# Fitting an antibody to a DUF2922 surface

Picture a helix with strands and loops alongside it, a surface that mixes nonpolar side chains with a few polar and charged ones. This is the patch our antibody Fv covers on a DUF2922 domain-containing protein from Bacillota.

Here is the target: MSKSLVMSFFNEQGKKTSIKVENVKEGITDLEVKNAMTAIIAKNVFTSKSGDLKSIDAAHILDSSTTELQVK

And here is our starting antibody: VH: QVQLVQSGAEVKKPGASVKVSCKASGYTFFVAEINWVRQAPGQGLEWMGWISPLFGFTDYAQKVQGRVTMTADTSTSTAYMDLRSLRSDDTAVYYCARAVFTDRGQIHDVWGQGTTVTVSS VL: DIVMTQTPLSLSVTPGQPASISCKSSQSIPPGSPSNNLYWYLQKPGQPPQLLIYEISNRFSGVPDRFSGSGSGTDFTLKISRVEAEDVGIYYCMQTHGSTATFGQGTKVEIK

Backbone model:
Amino acid sequence: MSKSLVMSFFNEQGKKTSIKVENVKEGITDLEVKNAMTAIIAKNVFTSKSGDLKSIDAAHILDSSTTELQVK
Amino acid sequence: QVQLVQSGAEVKKPGASVKVSCKASGYTFFVAEINWVRQAPGQGLEWMGWISPLFGFTDYAQKVQGRVTMTADTSTSTAYMDLRSLRSDDTAVYYCARAVFTDRGQIHDVWGQGTTVTVSS
Amino acid sequence: DIVMTQTPLSLSVTPGQPASISCKSSQSIPPGSPSNNLYWYLQKPGQPPQLLIYEISNRFSGVPDRFSGSGSGTDFTLKISRVEAEDVGIYYCMQTHGSTATFGQGTKVEIK
């Protein structure tokens, strides 16, 4: 079972852009995520086709599991 | 709670390399940057660079550009600073520091204990 | 490149008296910028640096109210209203600019 963090931003043109982080630890807090998203905007290291990231939209945890099937 | 624990002192000859580790605990490692700062004996603090464990992005001070590589291993919550082609003026205490962006700006709130690197013939 | 100039480089202070340290930056700090800002650190003898002031004037958690920061543009000041023995050490200003940081040379504060 794995958890992914999905962070959504508005760019300079008001379009949404998301960044996904795989295999996040249990216990990540809302404040930790907000601080990380703030750093991403402030450092401006991520460029989208419609401009730089400008503000936070939302974030969520994507919790997924895989069941291997026996097909061999 | 939040701690940065660095690897032990190193003695090196000119031309060698050193790799200093910085193990983080008490917080979610990838959400904060790790900065590296050194201090030569009797001298002030000198910023060397930073790494984003989240993306692996780095930026280095020009004085060490080309000789330093900063890396992070999120599975072990450990940052590394690898300094190559050592010279005697690289003798210093090397610190790692966590940088957190808050709604009030960036802060370096937690520092490692320091790692003494001595470069002598 | 940003240059941070501290004055004085050394201070000897009678306990209970005020101290004032100046930091001048070669590059102005825009108001409200999350990536361009000014900080003050104290390095006590034999210890790593510790944060005192962030965003020019905000005291970090646990820092006594005798420490205050002020300034704007290129000129910044740290004041200690009454110096105590535990305040001995080297004080550094630091400016962040985008993804880089620059320290001042340091100001050594001693007790007479």

Numbering runs sequentially along each chain, without an antibody scheme. All the structures and binding effects we discuss are computed predictions, not laboratory measurements.

## Heavy-chain V31F

We begin with heavy-chain V31F, in CDR-H1, and predicted binding is essentially unchanged. Neither the start nor this bulkier candidate can be placed reliably on the target, and we keep the start.

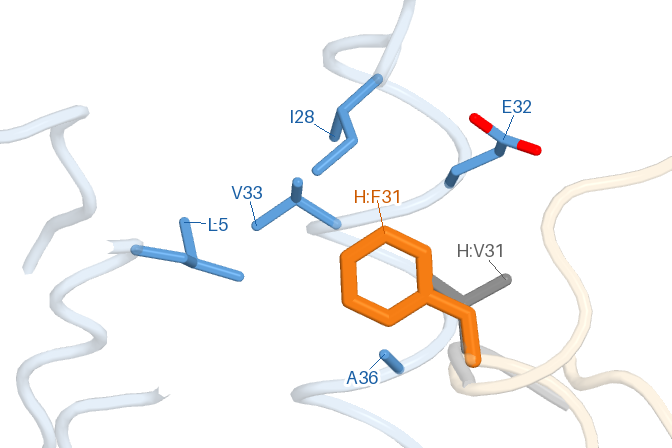
Heavy-chain V31F, old side chain gray and new orange, with target Leu5, Glu32, Val33 and Ala36 in blue. Each close-up shows one of several predicted models, with close polar atoms joined by dashes; the text follows the consensus of the predictions, so the two can differ.

## Heavy-chain F101D / light-chain G98D

Heavy-chain F101D with light-chain G98D is predicted to impair binding. Both CDR3 loops acquire negative charge, but without a dependable complex we cannot blame either substitution.

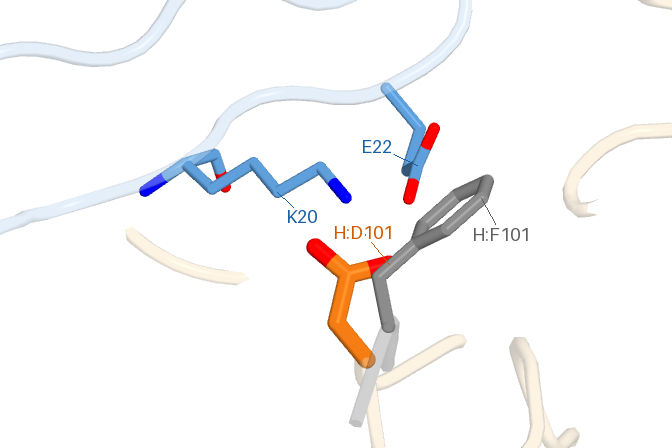
Heavy-chain F101D with target Lys20 and Glu22, the old binder superimposed on the new pose.

## Heavy-chain L54Y/D103E

Heavy-chain L54Y/D103E makes little predicted difference. CDR-H2 gets a ring and CDR-H3 a longer acid, yet the antibody's placement remains uncertain.

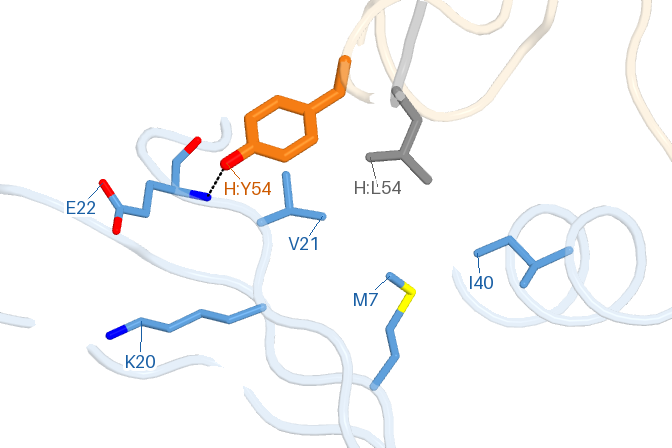
Heavy-chain L54Y with target Met7, Val21 and Ile40.

## Heavy-chain V31F/F101V

Heavy-chain V31F/F101V gives a predicted loss. Since V31F alone is neutral, we can suspect the missing ring at 101, though we have no trustworthy contacts to check.

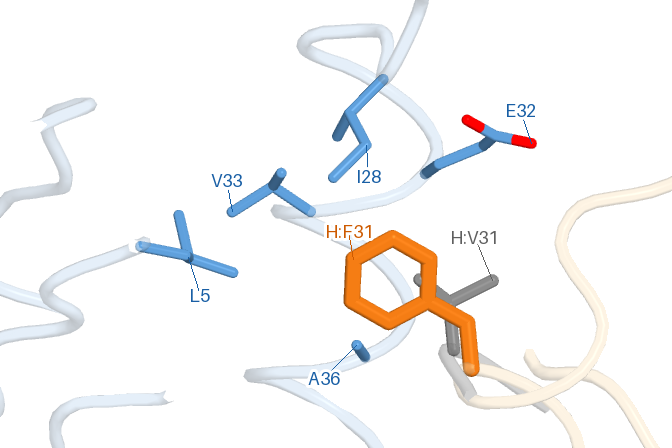
Heavy-chain V31F with target Leu5, Ile28 and Val33.

## Heavy-chain F57I/F101Y

With heavy-chain F57I/F101Y, predicted binding holds level. The complex is still unsettled, but tyrosine keeps the ring that aspartate and valine remove, suggesting that position 101 prefers an aromatic residue.

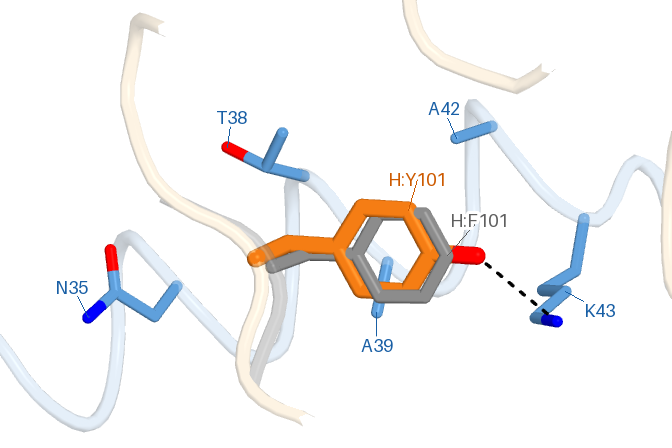
Heavy-chain F101Y with target Thr38, Ala39 and Ala42.

## Heavy-chain Y27T / light-chain G98K

Pair heavy-chain Y27T with light-chain G98K and we have a poorer predicted binder. One removes a ring, the other adds positive charge, and no reliable interface separates their effects. The start remains the best design so far.

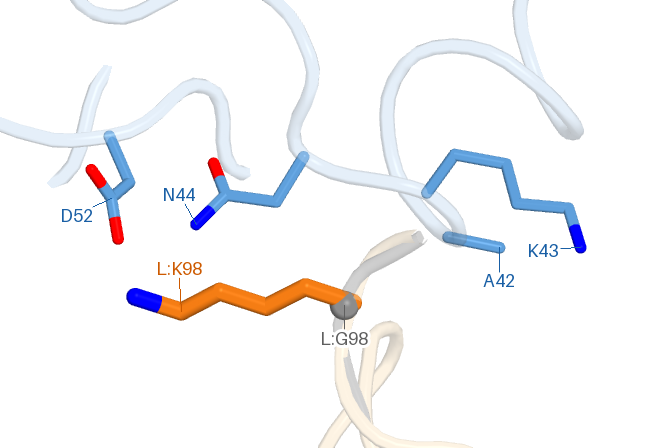
Light-chain G98K with target Lys43, Asn44 and Asp52, the old binder overlaid on the new pose.

## Heavy-chain V31L/F57S

Heavy-chain V31L/F57S brings a large predicted gain, and now we can read an interface. Heavy-chain Leu31 rests against Glu32, Val33 and Ala36 on the target helix, while heavy-chain Ser57 makes no consistent contact.

Leucine may offer more reach than valine without phenylalanine's rigid bulk. Equally, shrinking position 57 may let CDR-H2 settle. We cannot divide the credit, and both substitutions go forward.

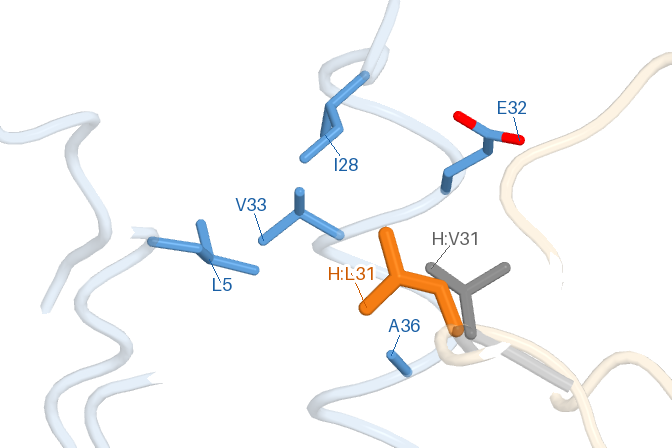
Heavy-chain V31L with target Glu32, Val33 and Ala36.

## Heavy-chain Y27H

On that background, heavy-chain Y27H is predicted to impair binding severely, and placement becomes uncertain again. The tyrosine only grazes target Glu32, so contacts do not explain this. Perhaps it supports the shape of CDR-H1.

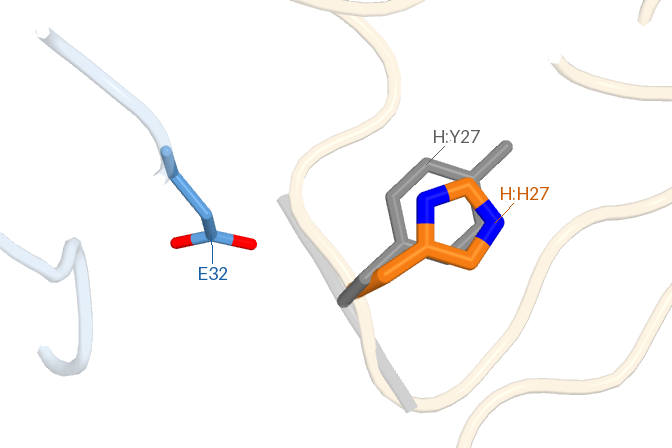
Heavy-chain Y27H with target Glu32, the candidate superimposed on the earlier design's pose.

## Heavy-chain T28W

Next door, heavy-chain T28W makes a much poorer predicted binder. The threonine lies against target Ile28 and hydrogen-bonds to target Glu32 through backbone and side chain. With tryptophan, no dependable arrangement emerges, plausibly because this spot needs something small and polar.

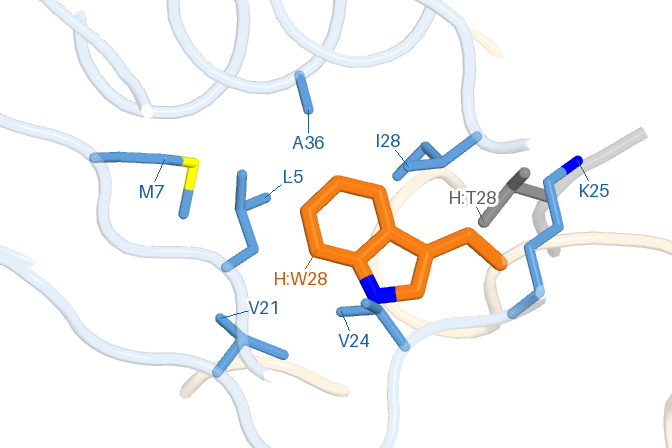
Heavy-chain T28W with target Leu5, Val24, Lys25 and Ile28.

## Light-chain G98N/S99N

Light-chain G98N/S99N leaves predicted binding about where it is. Neither original residue holds a target contact; now Asn98 brushes target Lys43 and Asn99 leans against it. Extra contact need not help, and we leave this candidate behind.

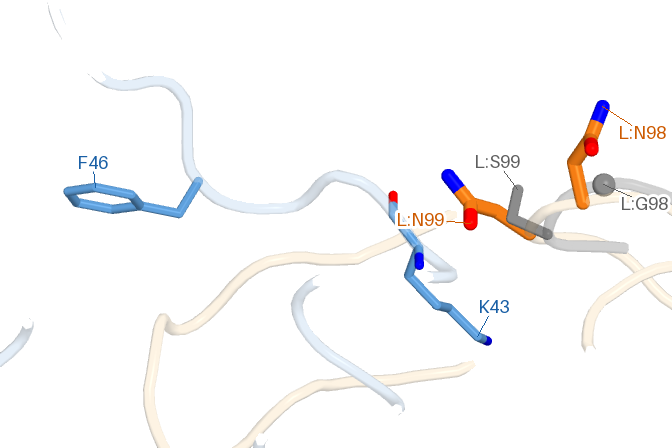
Light-chain G98N/S99N with target Lys43 and Phe46.

## Heavy-chain H108M / light-chain S99W

Heavy-chain H108M with light-chain S99W is predicted to improve binding. Unlike serine, light-chain Trp99 covers target Ala42 and Lys43, and heavy-chain Leu31 now also reaches target Leu5. Heavy-chain position 108 has no lasting contact before or after.

A broad ring suits alanine's methyl group and lysine's hydrocarbon stem, although the methionine could contribute indirectly. This becomes the best design so far.

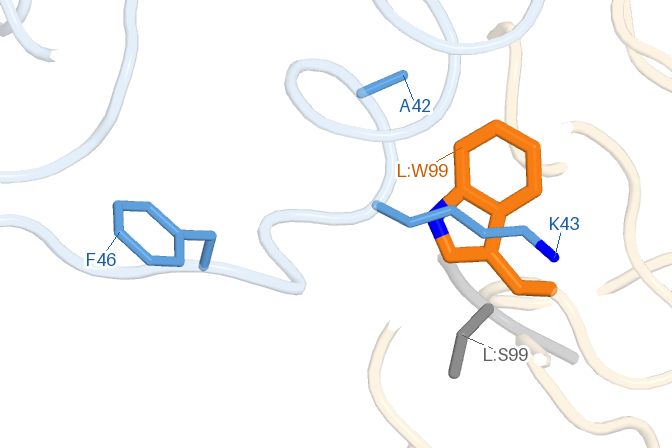
Light-chain S99W with target Ala42, Lys43 and Phe46.

## Heavy-chain Y27H/W50D

Heavy-chain Y27H/W50D produces a large predicted loss, with no reliable placement. We give up the tyrosine's glancing contact with target Glu32 and the tryptophan's packing against target Lys43. You might expect aspartate to suit that lysine, but Y27H is so damaging alone that we cannot judge W50D.

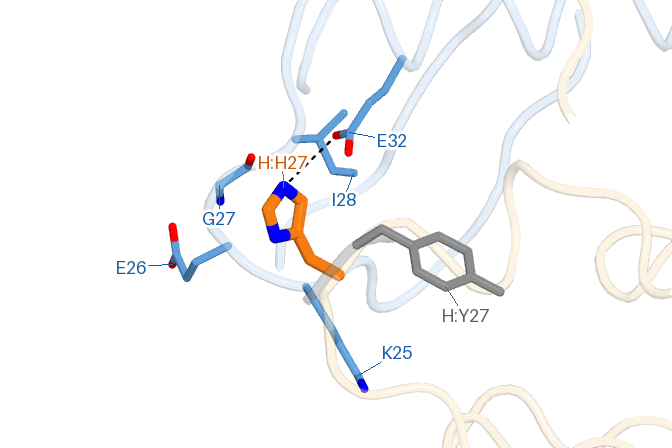
Heavy-chain Y27H with target Lys25, Ile28 and Glu32.

## Heavy-chain F30N/E33D

The candidate with heavy-chain F30N/E33D is a far poorer predicted binder. Heavy-chain Phe30 spans target Leu5, Val21 and Val24, whereas asparagine keeps only Val21. Heavy-chain Asp33 preserves glutamate's salt bridge to target Lys43 but loses its packing.

Nearby, heavy-chain Thr28 abandons target Ile28 and Glu32 for the backbone of target Lys25. The smaller side chains apparently shift the fit, and new contacts with target Met7 and Val45 do not compensate.

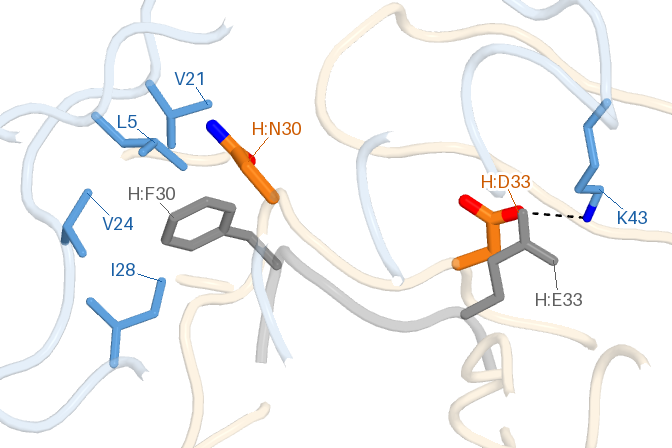
Heavy-chain F30N/E33D with target Leu5, Val21, Val24 and Lys43.

## Heavy-chain E33Q/F101W

Heavy-chain E33Q/F101W is predicted to impair binding sharply. Neutral glutamine loses the salt bridge and packing with target Lys43, merely skimming target Ala39. Tryptophan retains phenylalanine's contacts with target Thr38, Ala39 and Ala42, but drops Lys43 and the backbone hydrogen bond to Asn35. Heavy-chain Phe55 also leaves target Ile19. Lost charge, added bulk or both could be responsible.

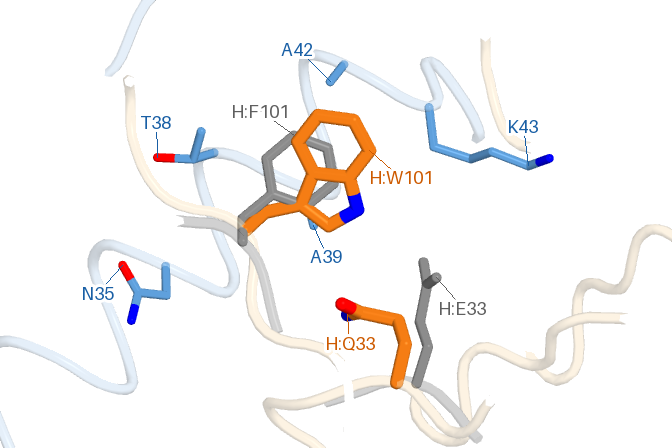
Heavy-chain E33Q/F101W with target Asn35, Ala39 and Lys43.

## Heavy-chain F55R

For heavy-chain F55R, we see a predicted loss. Phenylalanine nestles among target Ile19, Ile40, Val45 and Phe46; arginine holds only Phe46, although heavy-chain Leu54 picks up target Ile40. A charged group probably sits poorly in this oily cluster.

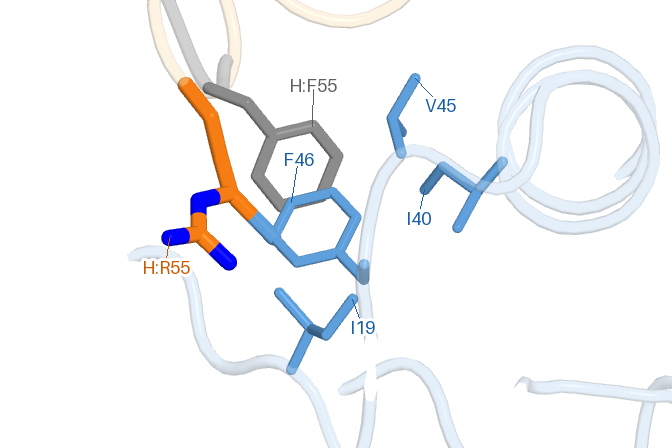
Heavy-chain F55R with target Ile19, Ile40, Val45 and Phe46.

## Heavy-chain L31G

Heavy-chain L31G yields a much poorer predicted binder. Packing against target Leu5, Glu32, Val33 and Ala36 gives way to a backbone hydrogen bond with target Asn35. Contacts appear elsewhere too, but seemingly cannot replace leucine's nonpolar bulk. We keep the leucine.

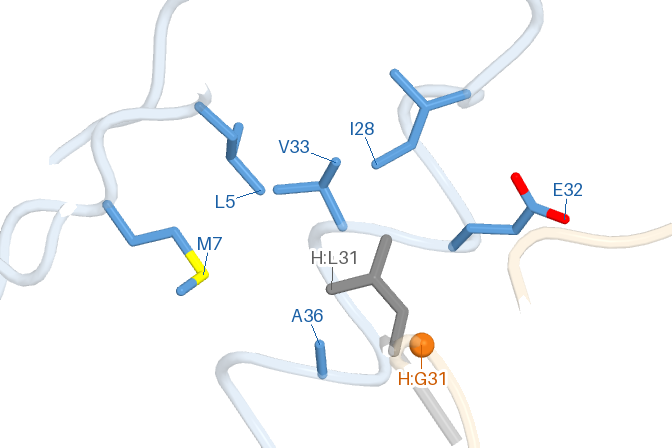
Heavy-chain L31G with target Leu5, Glu32, Val33 and Ala36.

## Heavy-chain S52F

Heavy-chain S52F makes a better predicted binder. Where serine has no persistent partner, phenylalanine meets target Ala36, Ala39, Ile40 and Val45, and heavy-chain Ser57 now touches that valine too. The ring likely fills nonpolar space between helix and loop, and we carry it forward.

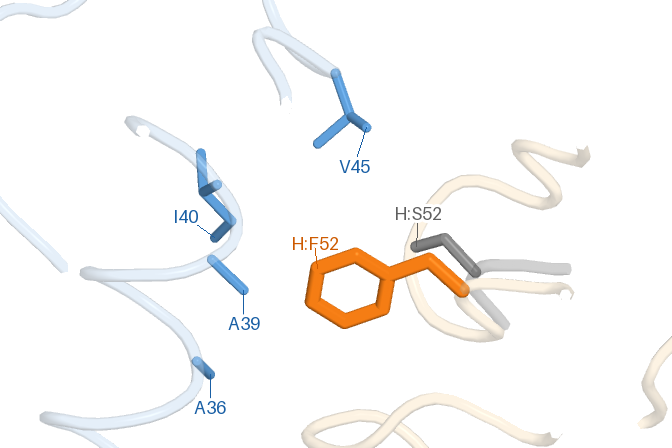
Heavy-chain S52F with target Ala36, Ala39, Ile40 and Val45.

## Heavy-chain V31L/S52F/F57S/H108M with light-chain S99W

Together, these substitutions give our best design overall, a far better predicted binder than the start, with a confidently modelled interface.

Here is its sequence: VH: QVQLVQSGAEVKKPGASVKVSCKASGYTFFLAEINWVRQAPGQGLEWMGWIFPLFGSTDYAQKVQGRVTMTADTSTSTAYMDLRSLRSDDTAVYYCARAVFTDRGQIMDVWGQGTTVTVSS VL: DIVMTQTPLSLSVTPGQPASISCKSSQSIPPGSPSNNLYWYLQKPGQPPQLLIYEISNRFSGVPDRFSGSGSGTDFTLKISRVEAEDVGIYYCMQTHGWTATFGQGTKVEIK

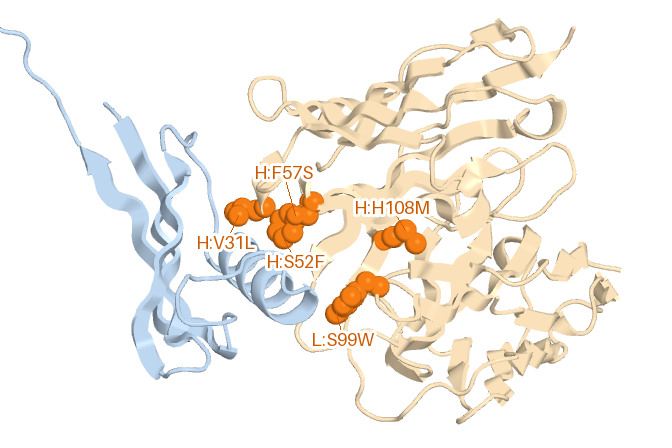
The whole final complex, target pale blue and binder pale orange, with side chains that differ from the start as orange spheres.

So what does this target want? The predictions favor nonpolar coverage from the heavy chain: Leu31 and an aromatic residue at 101 along the helix, Phe30 over the adjoining strands and loop, and Phe52 and Phe55 around target Ile40 and Val45.

They also favor a small hydrogen-bonding residue, heavy-chain Thr28, at target Glu32. At target Lys43, the preferred arrangement is an acid, heavy-chain Glu33, accompanied by the rings of heavy-chain Trp50 and light-chain Trp99.

On the heavy chain, the predictions argue against a bulky ring at 28, glycine at 31, arginine at 55, and shrinking 30 and 33 together. And they favor keeping heavy-chain Tyr27, however little of the target it touches.